The antibody Fv covered a mostly helical surface of a Streptomyces anti-sigma-factor antagonist, where aromatic and aliphatic side chains lay alongside glutamines and aspartates. All structures and effects on binding were computed with a model, not measured.

Target sequence: MISAVPSPDDAEPPAAVPVVAEFERSGCWVVQAQGALDSDTVDPLYLAMWQAAACHDVVVLDAGAVTFGDSSFLGLLIQVHQQTRLRIAAPGTALRRLFSMAGVDAVLECHPTLEEALAAPR

Starting design: VH: QVQLVQSGAEVKKPGASVKVSCKASGYTFTDYTIHWVRQAPGQGLEWMGYINIKRDLISYHQNFKDRVTMTRDTSISTAYMELSRLRSDDTAVYYCARAGNVPKTGFFADIWGQGTTVTVSS VL: DIVMSQSPSSLSASVGDRVTITCKSSQSLLFLFNKKYALAWYQQKPGKSPKLLIYWASTRESGVPDRFSGSGSGTDFTLTISSLQPEDFATYYCQQNLFFFTFGQGTKLEIK

Residues were numbered sequentially along each chain. At the start, the heavy-chain CDR-H2 loop met target A53, A54, D57 and Q82 to T84, while CDR-H3 rested on target W50. The light-chain CDR-L1 loop covered the area around target D43, Y46 and L47, and CDR-L3 lay along target G75, I78 and Q79.

## Trial 1: heavy-chain R55E

Heavy-chain R55E was predicted to diminish binding relative to the starting design. The arginine had formed a salt bridge with target D57 and hydrogen bonds to the target backbone at A53, A54 and Q83. The variant could not be placed reliably, but glutamate cannot donate those bonds and would probably repel the aspartate. The starting design remained the current lead.

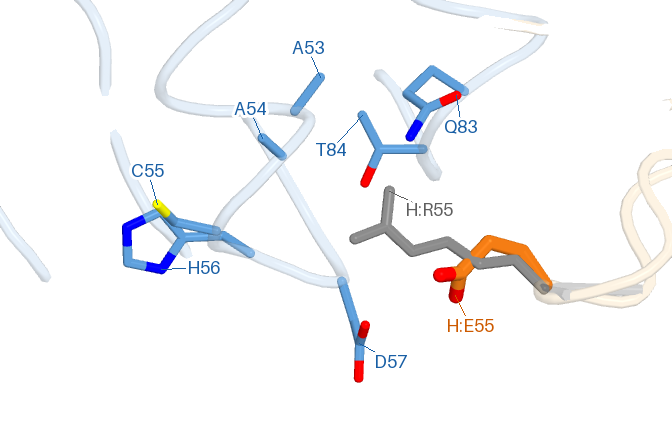
Heavy-chain R55E is overlaid on the earlier design's pose, with the old side chain gray, the new one orange, and target residues including A53, D57 and Q83 blue. Each close-up shows one of several predicted models, with close polar atoms joined by dashes; the description keeps to bonds found in a majority of the models.

## Trial 2: heavy-chain R55H

Heavy-chain R55H was expected to reduce affinity and was not kept. Its modelled position was uncertain. Histidine can donate hydrogen bonds, but it is shorter than arginine and mostly uncharged, so it probably could not link target D57 with the nearby backbone.

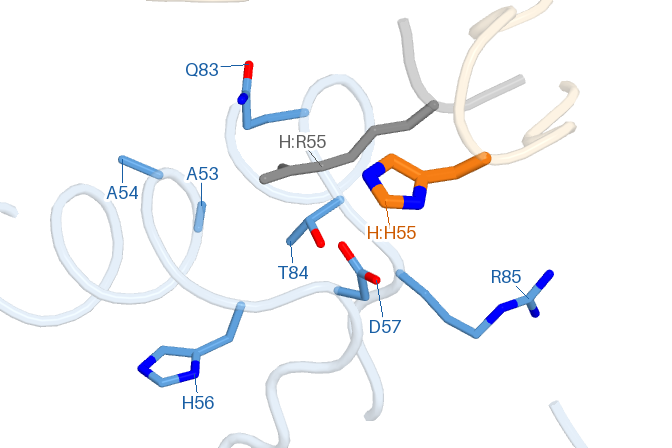
Heavy-chain R55H is shown with target A53, A54, D57 and Q83.

## Trial 3: light-chain L32P + L98Y

Light-chain L32P + L98Y was predicted to boost binding and became the current lead. In CDR-L1, proline kept leucine's contact with target S72 and exchanged target S39 and Y46 for V42. In CDR-L3, a backbone hydrogen bond to target Q79 gave way to tyrosine bonding with the backbone of target S71 and S72 and resting on G75. Tyrosine's reach and hydroxyl may suit these small residues, although neither mutation was tested alone.

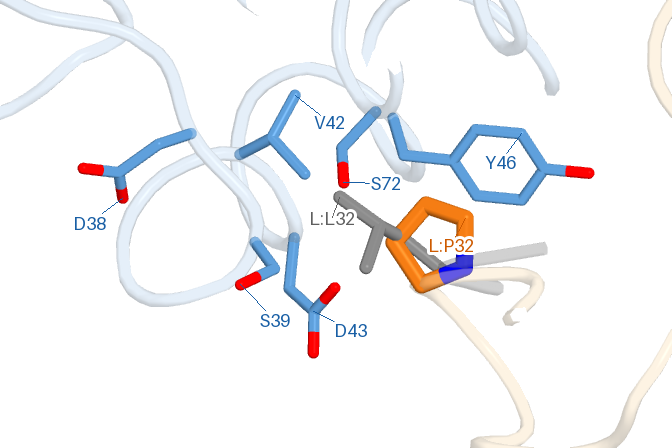
Light-chain L32P is shown with target S39, V42, Y46 and S72.

## Trial 4: heavy-chain R55I

Heavy-chain R55I was predicted to be strongly deleterious and was dropped. In the current lead, arginine still paired with target D57 and bonded to the backbone of target A53 and Q83. No dependable structure emerged for isoleucine, whose nonpolar side chain would presumably leave those groups without a partner.

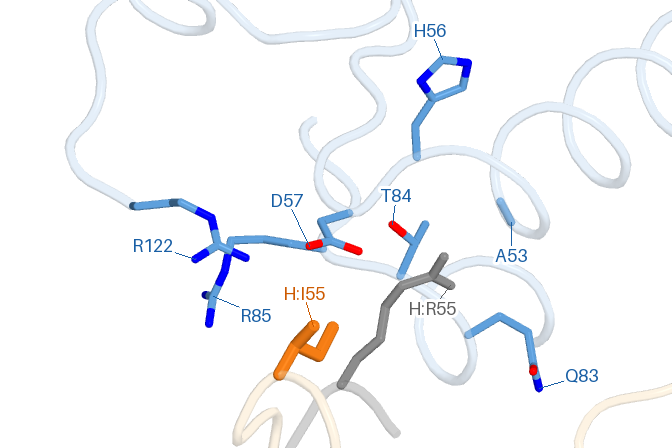
Heavy-chain R55I appears beside target A53, D57, Q83 and T84.

## Trial 5: heavy-chain L57N + N101S

Heavy-chain L57N + N101S was expected to reduce affinity greatly, so the current lead stood. The CDR-H2 leucine had lain against target T84 and R85, and the CDR-H3 asparagine against target Q83. A more polar residue at the first site or a shorter one at the second could have loosened that packing, but the new contacts were unresolved.

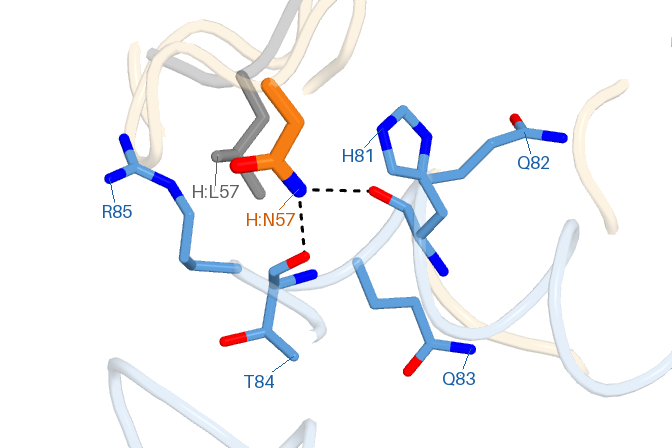
Heavy-chain L57N is shown with target Q83, T84 and R85.

## Trial 6: heavy-chain Y50Q + light-chain F33L

Heavy-chain Y50Q + light-chain F33L was expected to enhance affinity greatly, and both mutations were carried forward. In CDR-H2, glutamine preserved tyrosine's contact with target Q82 and added a hydrogen bond to it. In CDR-L1, phenylalanine had touched target Y46 and L47, whereas leucine also reached W50.

Nearby, light-chain F31 gained contact with target W50 and light-chain P32 with target Y46, although heavy-chain N52 lost its bond to the target Q82 backbone. Amide pairing and a closer hydrophobic fit were both plausible contributors, and their shares could not be separated.

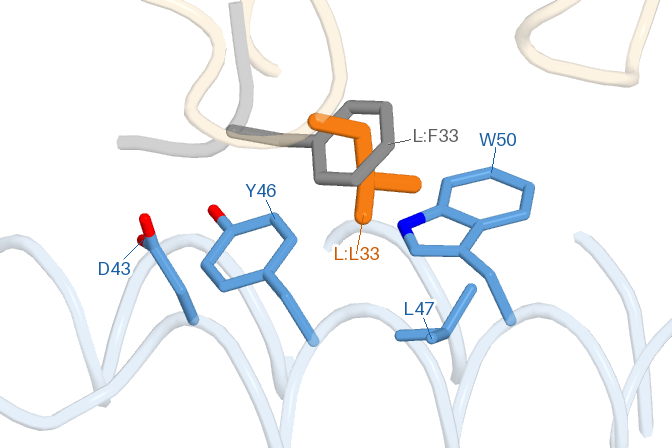
Light-chain F33L is shown with target D43, Y46, L47 and W50.

## Trial 7: heavy-chain L57F

Heavy-chain L57F was predicted to diminish binding sharply and was set aside. Leucine had fitted against target Q83 and T84, while phenylalanine had no trustworthy placement. Since both are hydrophobic, the result suggested that size or shape mattered here.

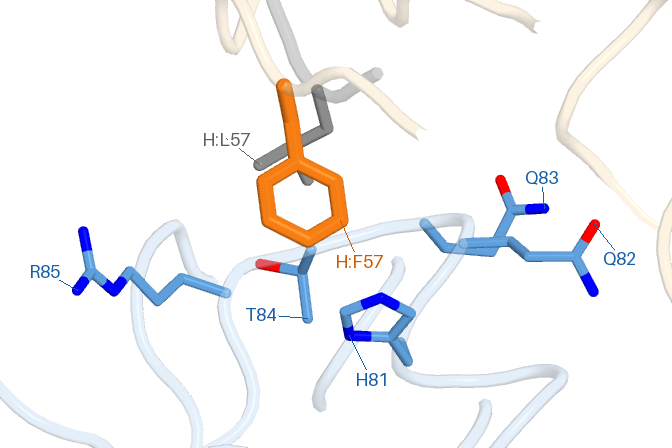
Heavy-chain L57F appears beside target Q83, T84 and R85.

## Trial 8: heavy-chain R55A + light-chain L33K

Heavy-chain R55A + light-chain L33K was predicted to be highly deleterious, leaving the current lead unchanged. The variant's binding geometry was uncertain. Alanine removed the group that had paired with target D57, and lysine introduced a charge where leucine had met target Y46, L47 and W50. Either could have been costly.

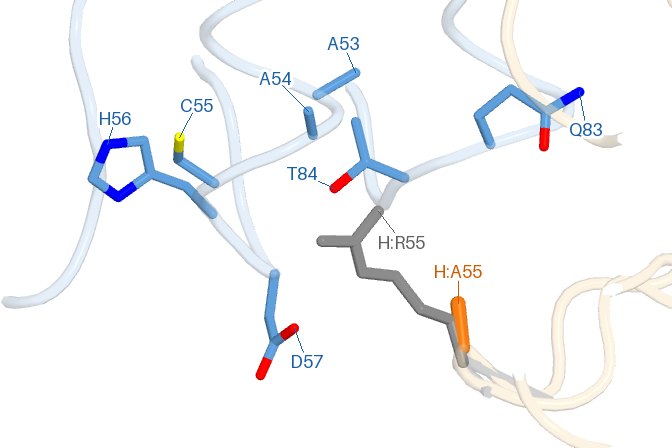
Heavy-chain R55A is overlaid on the earlier design's pose near target A53, H56, D57 and Q83.

## Trial 9: heavy-chain N101E + light-chain L33Y

Heavy-chain N101E + light-chain L33Y was expected to reduce affinity substantially and was discarded. Glutamate settled against target Q83, which asparagine had only grazed. Tyrosine retained leucine's contacts with target Y46 and L47 but lost W50. Poorer coverage of the tryptophan or the cost of partly burying a charge might have explained the drop.

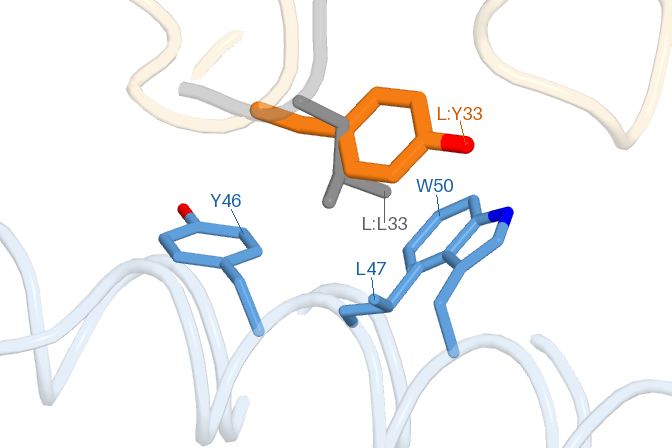
Light-chain L33Y is shown with target Y46, L47 and W50.

## Trial 10: heavy-chain L57N + light-chain P32Y

With heavy-chain L57N + light-chain P32Y, binding was predicted to diminish steeply, and the current lead was retained. Leucine had contacted target Q83 and T84, and proline target Y46. Neither replacement could be located with confidence. Lost nonpolar packing in CDR-H2 and a bulkier, less constrained CDR-L1 were both possible causes.

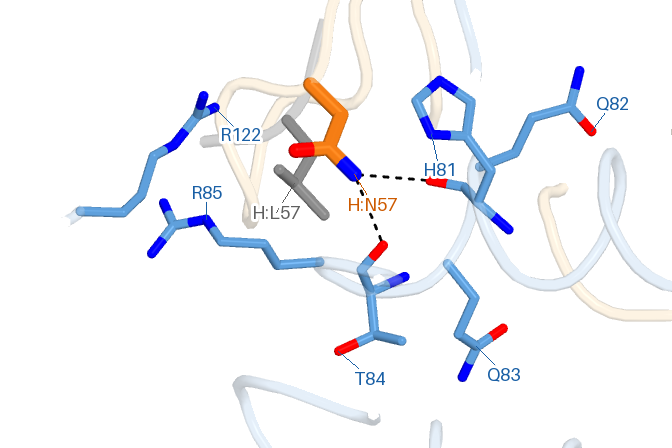
Heavy-chain L57N appears with target residues H81 through R85.

## Trial 11: heavy-chain P103V

Heavy-chain P103V was predicted to be deleterious and was not adopted. The CDR-H3 proline had sat against target W50, which valine only brushed. Proline rings often stack well on aromatic faces and also restrain loops, so valine may have sacrificed both advantages.

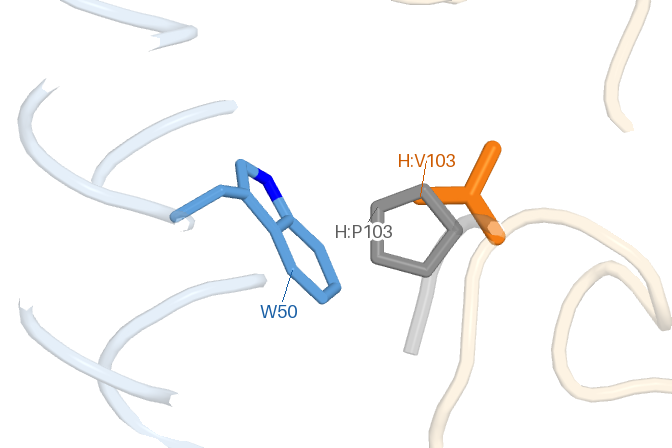
Heavy-chain P103V is shown beside target W50.

## Trial 12: heavy-chain N101I

Heavy-chain N101I was expected to reduce affinity sharply and was rejected. Both side chains made only glancing contact with target W50 and Q83, so the local contacts did not explain the loss. The effect may have been indirect: among other shifts, heavy-chain N52 lost its hydrogen bond to target Q83, and heavy-chain R55 its bond to the target H56 backbone.

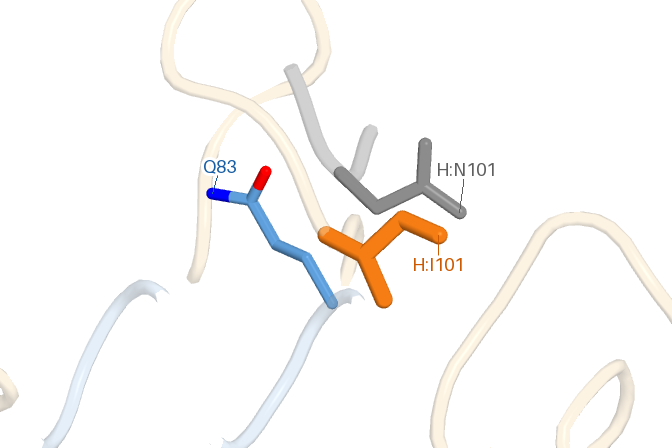
Heavy-chain N101I is shown beside target Q83.

## Trial 13: light-chain F31H

Light-chain F31H was predicted to diminish binding greatly, and the current lead kept its phenylalanine. That CDR-L1 ring had touched target Y46, W50 and Q79. Histidine stayed against target Y46 and Q79 and added a hydrogen bond to Y46, but no longer reached W50. The polar bond apparently did not make up for the lost hydrophobic contact.

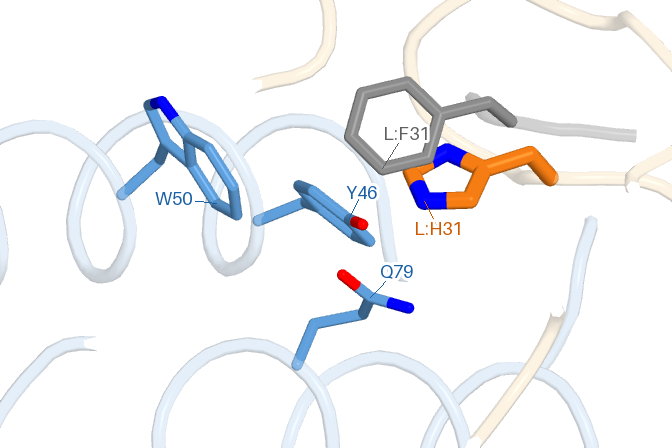
Light-chain F31H appears with target Y46, W50 and Q79.

## Trial 14: light-chain F99V

Light-chain F99V was predicted to be beneficial and was added to the current lead. Both residues at this CDR-L3 position contacted target G75 and I78, leaving the gain without a clear explanation. Valine may simply have fitted against the helix with less crowding.

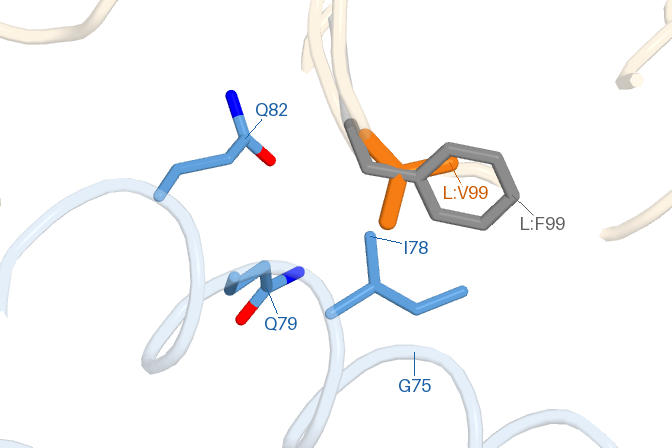
Light-chain F99V is shown with target G75, I78, Q79 and Q82.

## Trial 15: light-chain V99N

Light-chain V99N was expected to reduce affinity, so valine stayed. Asparagine held on to target I78 but lost G75, and neighbouring light-chain F100 lost its backbone hydrogen bond to target Q82. A polar amide was probably a poorer match for this nonpolar patch.

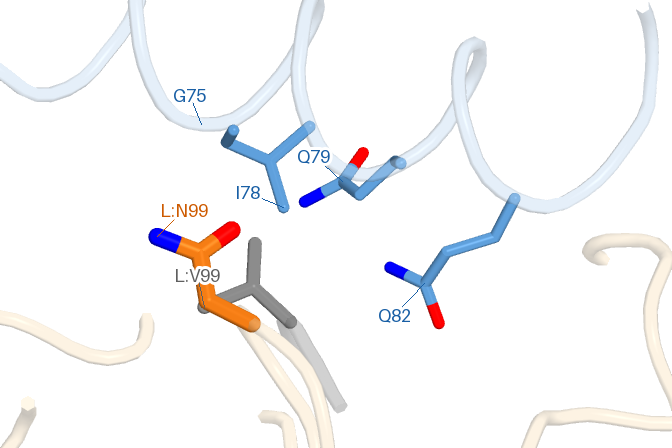
Light-chain V99N is shown with target G75, I78, Q79 and Q82.

## Trial 16: light-chain L33Y + V99L

Light-chain L33Y + V99L was predicted to be strongly deleterious and was not carried forward. Tyrosine again touched target Y46 and L47 without W50, and light-chain F31 also lost that tryptophan. The new leucine kept target I78 but not G75. Added heavy-chain hydrogen bonds to target Q83 apparently did not compensate, though neither mutation could be blamed alone.

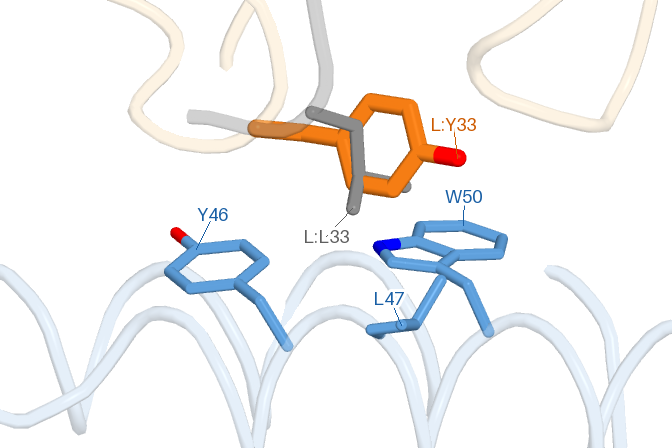
Light-chain L33Y appears beside target Y46, L47 and W50.

## The final design and what the target favored

The best design overall came from trial 14. It carried heavy-chain Y50Q and light-chain L32P + F33L + L98Y + F99V, had a confidently modelled interface, and was predicted to bind far better than the start.

Final design: VH: QVQLVQSGAEVKKPGASVKVSCKASGYTFTDYTIHWVRQAPGQGLEWMGQINIKRDLISYHQNFKDRVTMTRDTSISTAYMELSRLRSDDTAVYYCARAGNVPKTGFFADIWGQGTTVTVSS VL: DIVMSQSPSSLSASVGDRVTITCKSSQSLLFPLNKKYALAWYQQKPGKSPKLLIYWASTRESGVPDRFSGSGSGTDFTLTISSLQPEDFATYYCQQNYVFFTFGQGTKLEIK

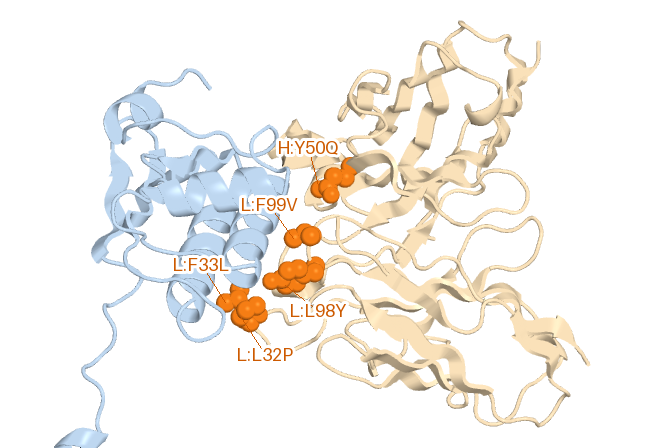
The final complex is shown with the target pale blue, the binder pale orange, and side chains that differ from the start as orange spheres.

On the polar side of the site, the predictions favored arginine at heavy-chain 55, long and charged enough to engage both target D57 and the surrounding backbone. They also favored leucine at heavy-chain 57 against target Q83 and T84, and asparagine at heavy-chain 101. Glutamine at heavy-chain 50, bonded to target Q82, was supported only as part of a pair.

Around target Y46, L47 and W50, the predictions favored close hydrophobic packing from light-chain F31 and heavy-chain P103. Light-chain P32, L33 and Y98 joined this patch, the last through a hydrogen bond to target Y46, though each arrived with another mutation. Against target G75 and I78, compact, nonpolar valine was preferred at light-chain 99. Heavy-chain F107, light-chain F100 and the salt bridge from light-chain K35 to target D43 persisted but were never varied.

The predictions argued against removing the heavy-chain arginine, placing an aromatic ring at heavy-chain 57, putting polar side chains on the hydrophobic patches, or giving up contact with target W50.